Q: The target is 5-aminolevulic acid synthase from Rhodobacterales, and the binder is an antibody Fv.

Target sequence: MGRKTMRTAGILAAVLWAGIAQAQDVPVETGVNGGSAVSLYLHPFLTPEEVSTLRVVASNEQALSLFVSSRSGHAALAVSPEDGFVRSGAPVPSAVALGDLPDAAAARMAALAECDKLRKGAAPCVVVLEVAPSS

Starting design: VH: QVQLVQSGAEVKKPGASVKVSCKAFGYTFTRYYMHWVRQAPGQGLEWVGWINPNSGETNYAQKFQGRVTMTRDTSISTAYMELSRLRSDDTAVYYCARDDLLLFVLGIWGQGTMVTVSS VL: DIQMTQSPSSVSASVGDRVTIACRASESVDNLLNWYQQRPGKAPQLLIYAADILKSGVPSRFSGSGSGTDFTLTINSLQPEDFATYYCQQTYNKKLTFGGGTKLEIK

The predicted pose of the binder on its target:
């Protein structure tokens, strides 16, 4: 039985058991793109169009360089599961790619924070793409 | 609504300069590159260049290098293209277009600005 | 610079026909090739990106194929609203180049 950290919201009384969302087994495609290490997290909510687009970004050096800046740091793309990445032929406003961050954790946290700020859906944003800089 | 609204038509003499503006609405201006594309009457599309509104970095087509300057003002979400030493063959509709996150895909276009260069 | 050669420059076809438009790059552009439709007096609109990815909302009668230097746009079962000029556009080395356009006229 896992507990969401209740933040110890000042209760030593009965701990309400909340359903804990476990990390999903999300397929990961990894590779090298222009020397950068790329991880693509194929969350089930992604549409075929979105997956195809992300695979181009992950595998094509010029596509990645156009998509996000990662030459001097780490990058991440965060997406709201309910808002999506590309809908109605356009990028969704809450889909956030941020780059040139000092490490992978910083990139993930920054992208997730901005995505969560912009999302309209109730579910928290998730990372769908990570980029570690070349050498 | 996401949209790009351009400044009005211009009539210029050869040798002059023109500065076209493109104001962005409905999205975070600094997150997307802005491109400029022109189309002479009855002709095809010709890419002029792009600007990264966040950094101010630019990249111009070789044909325009030395005559075009792209700038932006992030406080009013506006991009500018200035073309100098105008010639009659610069007569065209000039479009701004937003580079969506999809690989230099020009998904949102302004209405176009007609620039006429006549002696 | 990469040159894009688009053919034919114009085509006349009937409603219901299948039309194929070709685009050739002077050097490989991998799969970074987009297709646009431009109706008279309007700004271009995106149809297909990355060679074969159909933009959401574009009718399924449109399809793209190709990689490297040779690309095609196919319209199956041509409709009256498909009267327009079609442009391919490549991205390579952070620059863009458009093809010369194909004017599609409906008989």
């Amino acid at each position: 039985m896992g507990r969401k950290t209740m933040r110890t919201a000042g209760i030593l009384a009965a701990v309400l058991w909340a359903g804990i969302a476990q990390a999903q087994d999300v397929p990961v495609e990894t590779g090298v793109n222009g020397g950068s290490a790329v991880s693509l997290y194929l969350h089930p909510f992604l549409t075929p169009e979105e997956v195809s687009t992300l695979r181009v970004v992950a595998s094509n050096e010029q596509a990645l360089s156009l998509f996000v800046s990662s030459r001097s740091g780490h990058a991440a793309l965060a997406v709201s599961p309910e808002d999506g990445f590309v809908r109605s032929g356009a990028p969704v406003p809450s889909a956030v790619a941020l780059g040139d961050l000092p490490d992978a954790a910083a990139a993930r946290m920054a992208a997730l924070a901005e995505c969560d700020k912009l999302r309209k859906g109730a579910a928290p944003c998730v990372v769908v793409l990570e980029v570690a800089p070349s050498s | 609504q996401v949209q790009l609204v351009q400044s009005g038509a211009e009539v210029k003499k050869p040798g002059a300069s023109v500065k076209v503006s493109c104001k962005a609405f409905g999205y975070t201006f600094t997150r997307y590159y802005m491109h400029w594309v022109r189309q002479a009457p009855g002709q095809g599309l010709e890419w002029v260049g792009w600007i990264n509104p966040n950094s101010g970095e630019t990249n111009y087509a070789q044909k325009f290098q030395g005559r075009v300057t792209m700038t932006r003002d992030t406080s009013i979400s506006t991009a500018y293209m200035e073309l100098s030493r105008l010639r009659s063959d610069d007569t065209a509709v000039y479009y701004c277009a937003r580079d969506d996150l999809l690989l230099f895909v020009l998904g949102i276009w302004g209405q176009g600005t007609m620039v006429t260069v006549s002696s | 610079d990469i040159q894009m050669t688009q053919s034919p420059s114009s085509v006349s076809a009937s409603v219901g026909d299948r039309v194929t438009i070709a685009c050739r790059a002077s050097e490989s552009v991998d799969n970074l090739l987009n297709w646009y439709q431009q109706r008279p007096g309007k700004a271009p609109q995106l149809l297909i990106y990355a060679a074969d990815i159909l933009k959401s909302g574009v009718p399924s009668r449109f399809s793209g194929s190709g990689s490297g230097t040779d690309f095609t746009l196919t319209i199956n079962s041509l409709q009256p609203e498909d009267f327009a000029t079609y442009y391919c556009q490549q991205t390579y080395n952070k620059k863009l180049t458009f093809g010369g356009g194909t004017k599609l006229e409906i008989k």

How does this design sit on the target?

A: All structures and outcomes here come from computation, not from experiment. Numbering runs sequentially along each chain. Antibody residues are marked HC (heavy chain) or LC (light chain), and unmarked residues are the target's.

In CDR-H3, HC Leu103 and HC Phe104 rest against helical Val56, Ala63 and Leu66, while HC Asp100 and HC Leu101 touch Pro91 in a target loop. HC Arg31, in CDR-H1, hydrogen-bonds to the backbone of Pro93 and Ala95. LC Tyr49 hydrogen-bonds to Glu49 and Thr53, and CDR-L1 and CDR-L3 meet Gln62.

Q: What happens with tryptophan in place of HC Gly107, in CDR-H3?

A: This mutant is a far better predicted binder and becomes the current lead. Glycine makes no lasting contact, whereas tryptophan lies against Val86, Gly89, Ala90 and Pro91. Its broad ring probably helps by burying this largely nonpolar loop. Elsewhere, HC Arg31 trades its backbone hydrogen bonds for a salt bridge with Glu114.

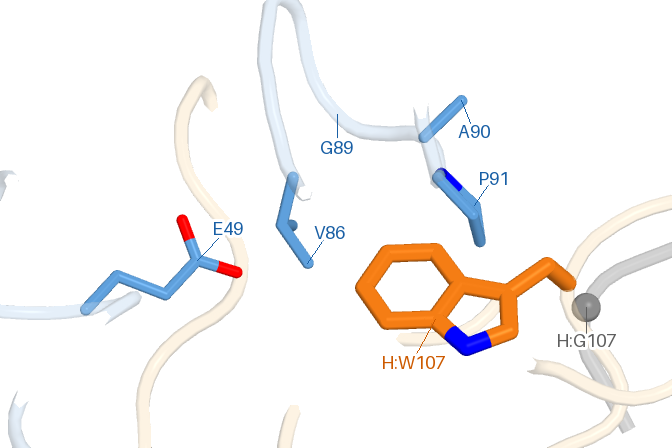
Tryptophan (orange) in place of HC Gly107 (gray), with target Val86, Gly89, Ala90 and Pro91 (blue). Each close-up shows one of several predicted models, with close polar atoms joined by dashes; the text counts only contacts that most of the models share.

Q: And phenylalanine in place of LC Tyr92, in CDR-L3?

A: Predicted binding is about the same, so the lead stays. Either ring sits against Gln62, suggesting that the hydroxyl adds little.

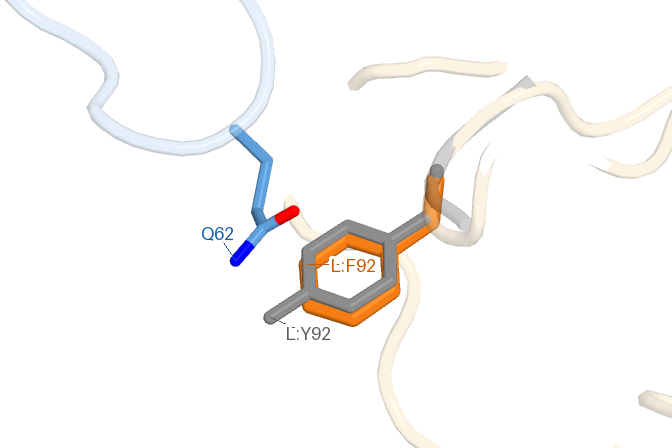
Phenylalanine in place of LC Tyr92, beside target Gln62.

Q: What about valine in place of HC Leu102, in CDR-H3?

A: The calculation has no clear preference, and leucine stays. Leucine touches Phe67 and Leu77, while valine touches Val57, Phe67 and Phe85. This hydrophobic patch seems to accommodate either shape.

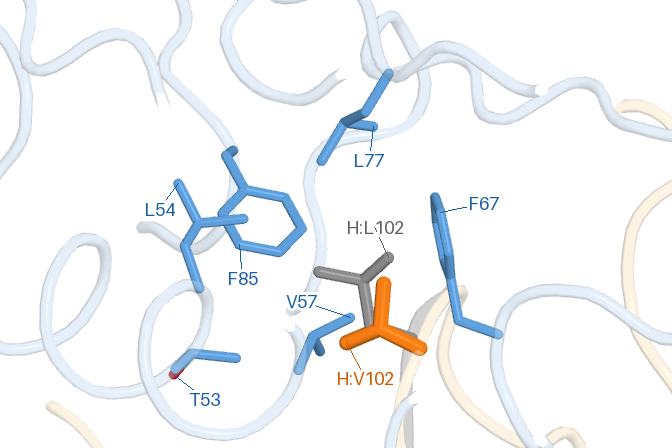
Valine in place of HC Leu102, with target Val57, Phe67, Leu77 and Phe85.

Q: How about asparagine in place of HC Arg31, tyrosine in place of HC Arg98 and phenylalanine in place of LC Tyr49?

A: Together they are expected to reduce affinity sharply. Neutral asparagine gives up the Glu114 salt bridge. Phenylalanine, in the light-chain framework, still covers Glu49 and Thr53 but has no hydroxyl to bond with them. HC position 98 only grazes Pro91 either way. The lost polar contacts are plausible causes, though their effects cannot be separated.

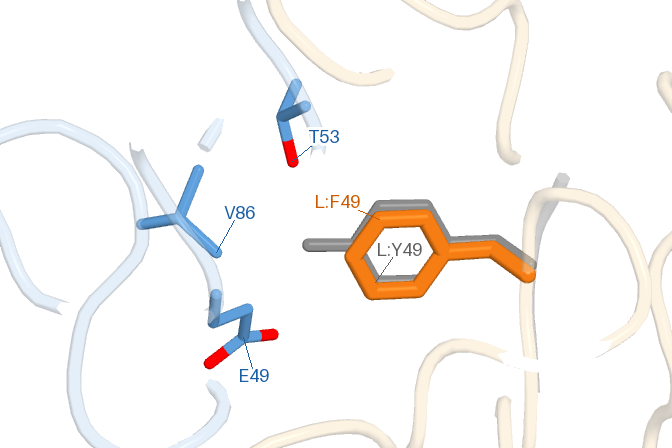
Phenylalanine in place of LC Tyr49, with target Glu49 and Thr53.

Q: What of isoleucine in place of HC Phe104, with leucine in place of LC Ile53?

A: This mutant is predicted to bind much worse. Isoleucine keeps the Leu66 contact, and the CDR-L2 side chain moves from Ser52 to Glu49. LC Ser56 gains hydrogen bonds, but the Glu114 salt bridge goes, HC Leu103 leaves Ala63 and HC Trp107 leaves Val86. Even these conservative changes in shape appear to shift the wider fit.

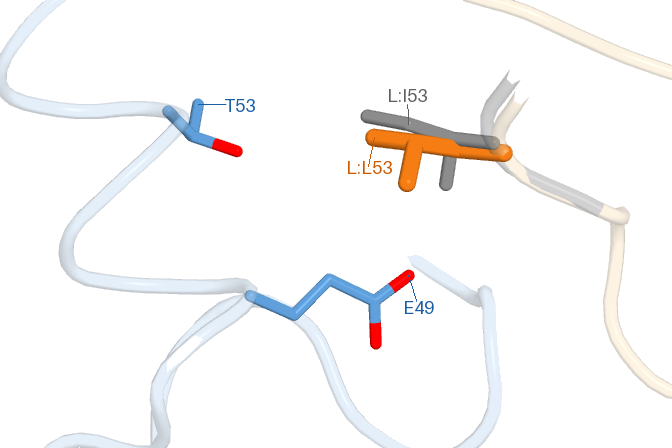
Leucine in place of LC Ile53 near target Glu49 and Thr53, with the earlier binder superimposed on the new pose.

Q: And proline in place of HC Leu101, with leucine in place of HC Phe104?

A: The calculation strongly disfavors the pair. HC Leu101 rests on Ala97 in a target strand, whereas proline merely brushes Leu66 and Phe67. Leucine at HC position 104 still reaches Leu66. Lost strand contact, a constrained CDR-H3 backbone or the missing aromatic ring could each contribute.

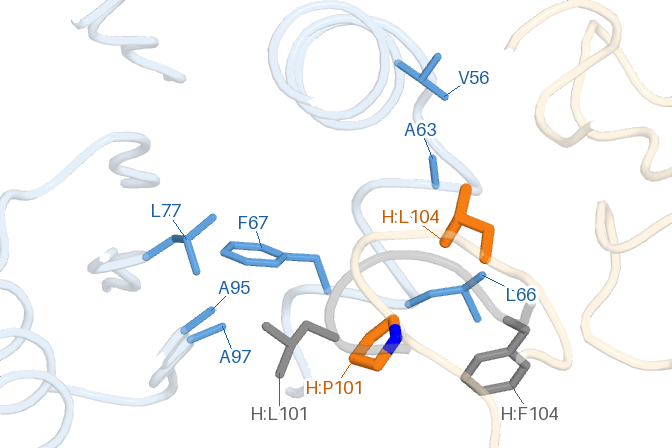
Proline in place of HC Leu101 and leucine in place of HC Phe104, with target Leu66, Phe67 and Ala97.

Q: What follows from histidine in place of LC Asp30 and glutamine in place of LC Lys94?

A: By the model, this mutant is far less likely to bind. LC position 30, in CDR-L1, stays at the fringe near Asn60. In CDR-L3, lysine touches Ser65 and Leu66 and hydrogen-bonds to the Ser65 backbone, while the shorter glutamine keeps only Leu66. That loss may matter, as may HC Arg31 leaving Glu114.

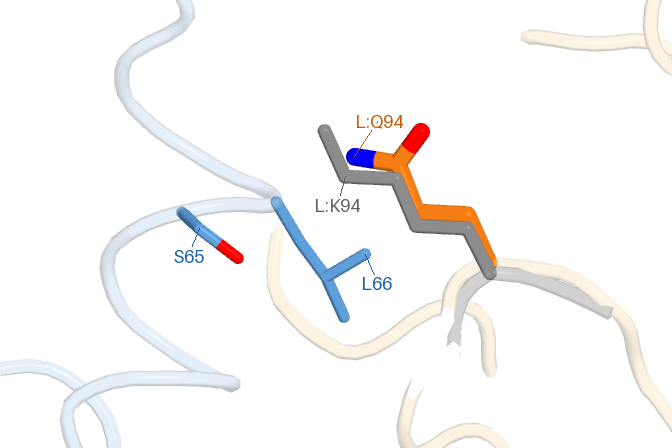
Glutamine in place of LC Lys94, with target Ser65 and Leu66.

Q: How about isoleucine in place of HC Leu102 and glutamate in place of LC Lys55?

A: The result is a poorer predicted binder. Isoleucine keeps Phe67 and exchanges Leu77 for Phe85. Glutamate, in CDR-L2, stays against Gly89 and adds a hydrogen bond to its backbone. The charge reversal, or the accompanying loss of the Glu114 salt bridge, may outweigh that bond.

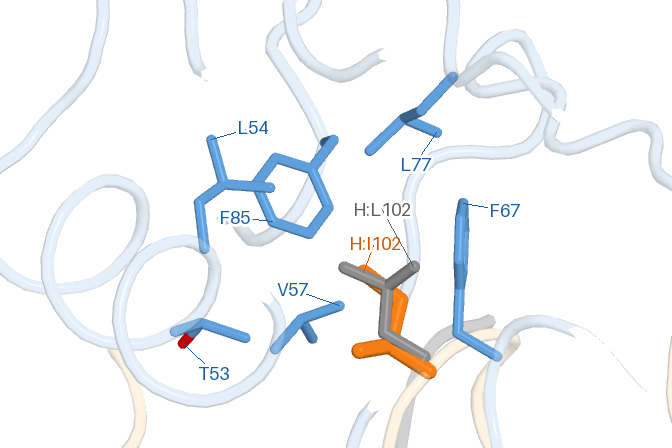
Isoleucine in place of HC Leu102, with target Phe67, Leu77 and Phe85.

Q: Suppose isoleucine in place of HC Leu102 comes with glutamate in place of HC Phe104 and alanine in place of LC Tyr49?

A: Predicted binding is far worse. The model cannot place this mutant reliably, so its contacts are unknown. Plausibly, a charge suits Leu66 poorly, and alanine cannot replace tyrosine's bonds to Glu49 and Thr53.

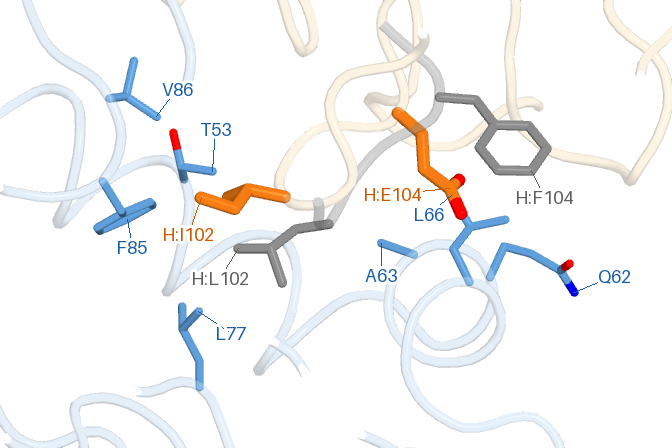
Isoleucine in place of HC Leu102 and glutamate in place of HC Phe104, overlaid on the lead's pose near target Leu66, Leu77 and Phe85.

Q: And serine in place of HC Arg31, lysine in place of HC Leu103 and tyrosine in place of HC Phe104?

A: These are expected to reduce affinity greatly, and no dependable arrangement emerges. In the lead, HC Leu103 lies against nonpolar Val57 and Ala63, where burying lysine would probably be costly. Serine cannot form the Glu114 salt bridge, and tyrosine adds polarity to the ring that meets Leu66.

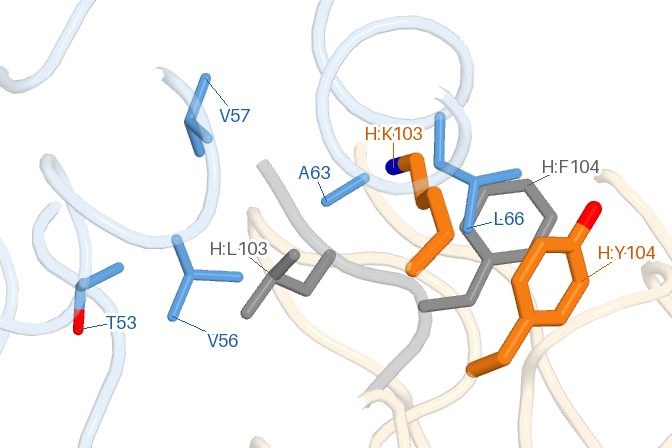
Lysine in place of HC Leu103 and tyrosine in place of HC Phe104, with target Val57, Ala63 and Leu66.

Q: What about isoleucine in place of HC Leu101, tyrosine in place of HC Phe104 and aspartate in place of LC Ser56?

A: This is a much poorer predicted binder. Isoleucine shifts from Ala97 to Phe85 and Ala95, and tyrosine retains Leu66. In CDR-L2, aspartate keeps the backbone bond to Glu49 but loses serine's other hydrogen bonds, to Glu49 and Gly89. It also puts negative charge near Glu49, so repulsion may contribute.

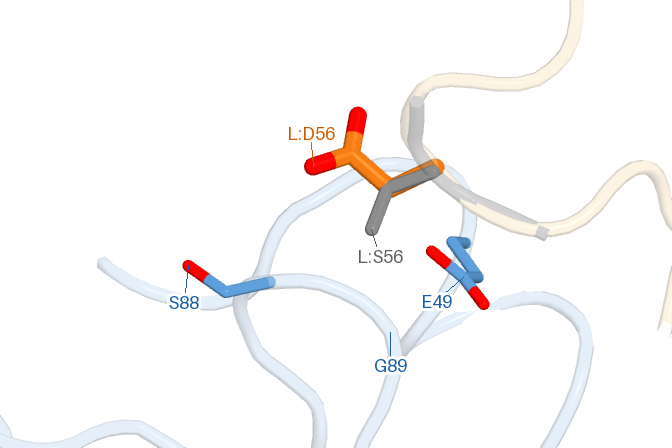
Aspartate in place of LC Ser56, with target Glu49, Ser88 and Gly89.

Q: How do histidine in place of HC Arg31 and alanine in place of HC Trp107 fare?

A: They are heavily disfavored by the calculation. Histidine touches Leu98 and Glu114 without a salt bridge, and alanine loses tryptophan's hold on the loop from Val86 to Pro91. This fits the earlier advantage of tryptophan over glycine, although both mutations may count.

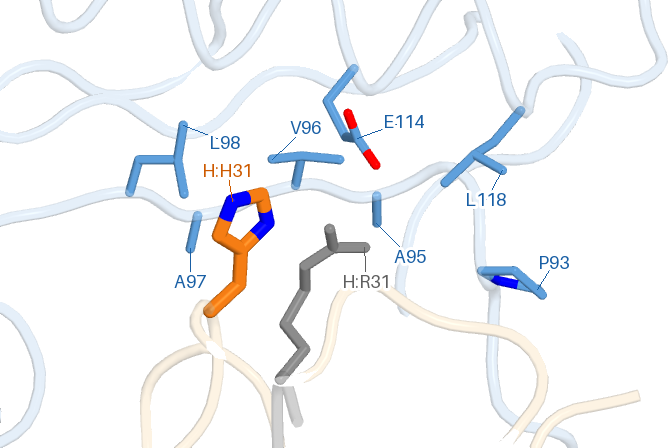
Histidine in place of HC Arg31, with target Leu98 and Glu114.

Q: And phenylalanine in place of HC Leu103, tyrosine in place of HC Trp107 and aspartate in place of LC Ile53?

A: Binding is much less likely by the model, which finds no trustworthy placement. Only the old contacts offer clues: phenylalanine might crowd Val57 and Ala63, tyrosine might cover less of the Pro91 loop, and aspartate puts a charge where isoleucine meets Ser52.

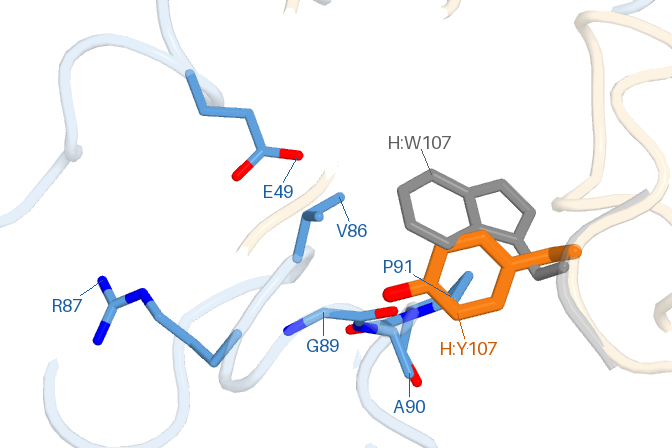
Tyrosine in place of HC Trp107, overlaid on the lead's pose near target Val86, Gly89, Ala90 and Pro91.

Q: What of methionine in place of HC Asp100, valine in place of HC Leu102 and phenylalanine in place of LC Tyr92?

A: This mutant is predicted to bind better, and all three mutations join HC Trp107 in the current lead. Aspartate only skims Pro91, whereas the longer, nonpolar methionine reaches Thr53 and Val86. Valine meets Val57, and phenylalanine keeps Gln62. Those two are neutral singly, which points toward methionine, but a joint effect remains possible.

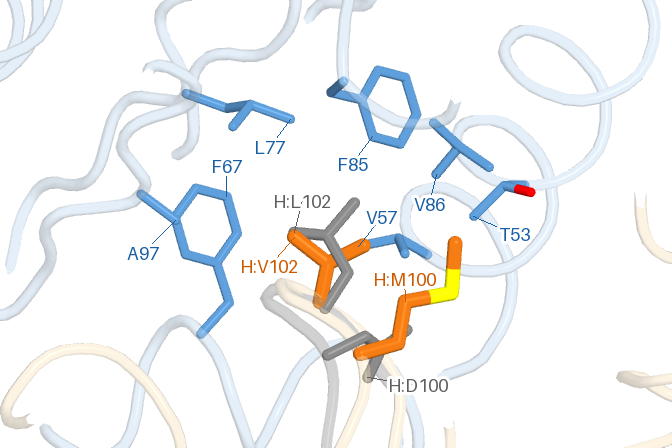
Valine in place of HC Leu102 and methionine in place of HC Asp100, with target Thr53, Val57 and Val86.

Q: How about leucine in place of LC Asp30, leucine in place of LC Tyr49 and isoleucine in place of LC Ala50?

A: Expected affinity drops steeply, and the complex is too uncertain to read contacts from. Leucine cannot reproduce tyrosine's hydrogen bonds, and isoleucine may be too bulky where alanine fits against Val56. LC Asp30 has only a glancing contact with Asn60 to lose.

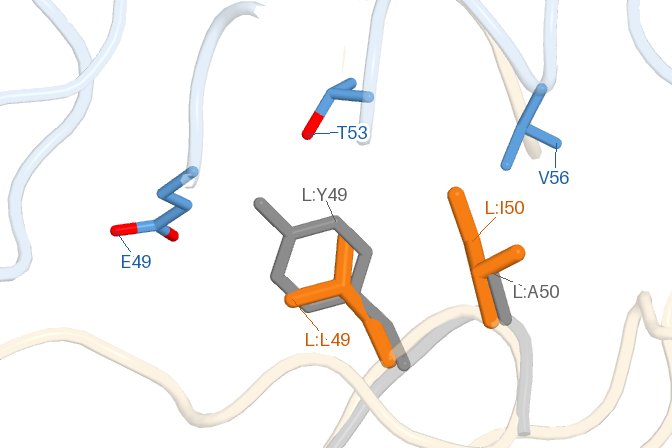
Leucine in place of LC Tyr49 and isoleucine in place of LC Ala50, overlaid on the lead's pose near target Glu49, Thr53 and Val56.

Q: And asparagine in place of HC Arg31, with aspartate in place of LC Asn31?

A: Predicted binding is essentially unchanged, so neither is kept. In CDR-L1, aspartate preserves the hydrogen bond to Asn60. The heavy-chain asparagine hardly reaches Val96 or Glu114, and the salt bridge disappears. Unless aspartate compensates, that bridge is dispensable here, which cautions against blaming earlier declines on it.

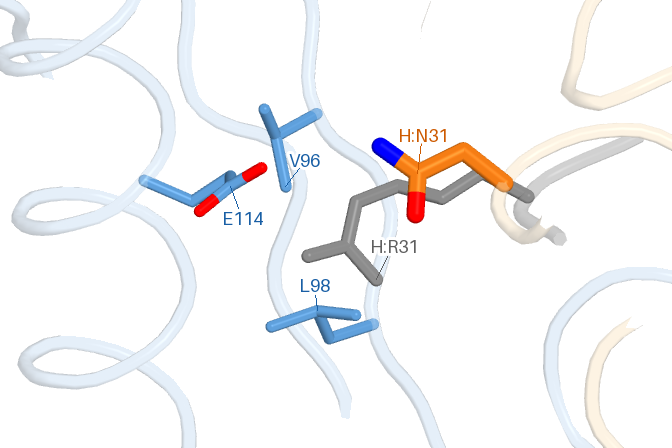
Asparagine in place of HC Arg31, with target Val96, Leu98 and Glu114.

Q: What happens with proline in place of HC Asp99 and aspartate in place of LC Asn31?

A: The pair is expected to enhance affinity, and this mutant becomes the current lead. The contacts do not explain why. HC position 99 has no stable target contact before or after, and LC Asp31 loses the Asn60 hydrogen bond, though LC Ser56 gains one to the Gly89 backbone. Proline might steady CDR-H3, but neither mutation is tested alone.

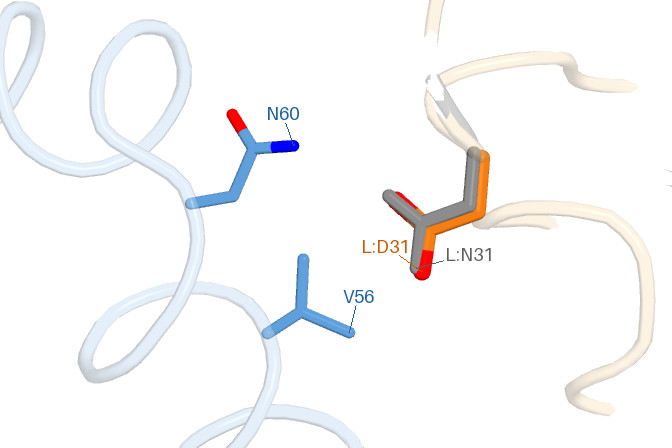
Aspartate in place of LC Asn31, with target Val56 and Asn60.

Q: Which design comes out best overall?

A: That latest lead, a far better predicted binder than the start, with a confidently modelled interface. It carries HC Pro99, HC Met100, HC Val102, HC Trp107, LC Asp31 and LC Phe92.

Final design: VH: QVQLVQSGAEVKKPGASVKVSCKAFGYTFTRYYMHWVRQAPGQGLEWVGWINPNSGETNYAQKFQGRVTMTRDTSISTAYMELSRLRSDDTAVYYCARPMLVLFVLWIWGQGTMVTVSS VL: DIQMTQSPSSVSASVGDRVTIACRASESVDDLLNWYQQRPGKAPQLLIYAADILKSGVPSRFSGSGSGTDFTLTINSLQPEDFATYYCQQTFNKKLTFGGGTKLEIK

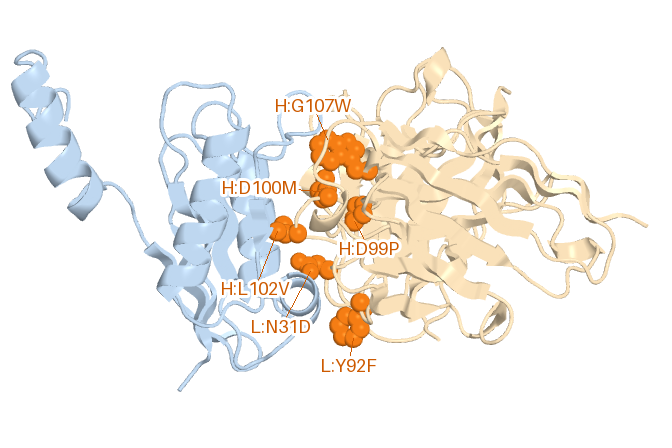
The final complex, with the target pale blue, the binder pale orange and side chains that differ from the start as orange spheres.

Q: What does this target want from a binder?

A: The predictions favor a hydrophobic CDR-H3. The clearest case is the large aromatic HC Trp107 against Gly89, Ala90 and Pro91. Alongside it, HC Met100 meets Val86, HC Leu101 meets Leu77 and Ala97, HC Leu103 meets Thr53 and Val57, and HC Phe104 meets Leu66. HC position 102 accepts leucine or valine.

On the light chain, the favored designs keep hydrogen-bonding LC Tyr49 at Glu49 and Thr53, small LC Ala50 at Val56, nonpolar LC Ile53 at Ser52, neutral LC Ser56 near Glu49, and long LC Lys94 at Ser65 and Leu66. LC position 92 takes tyrosine or phenylalanine.

The predictions disfavor shrinking HC Trp107, replacing LC Tyr49 or HC Phe104, and putting charge on the hydrophobic CDR-H3 contacts or acidic residues near Glu49. These warnings come from combined mutations, so each is less certain than the modelled benefit of tryptophan.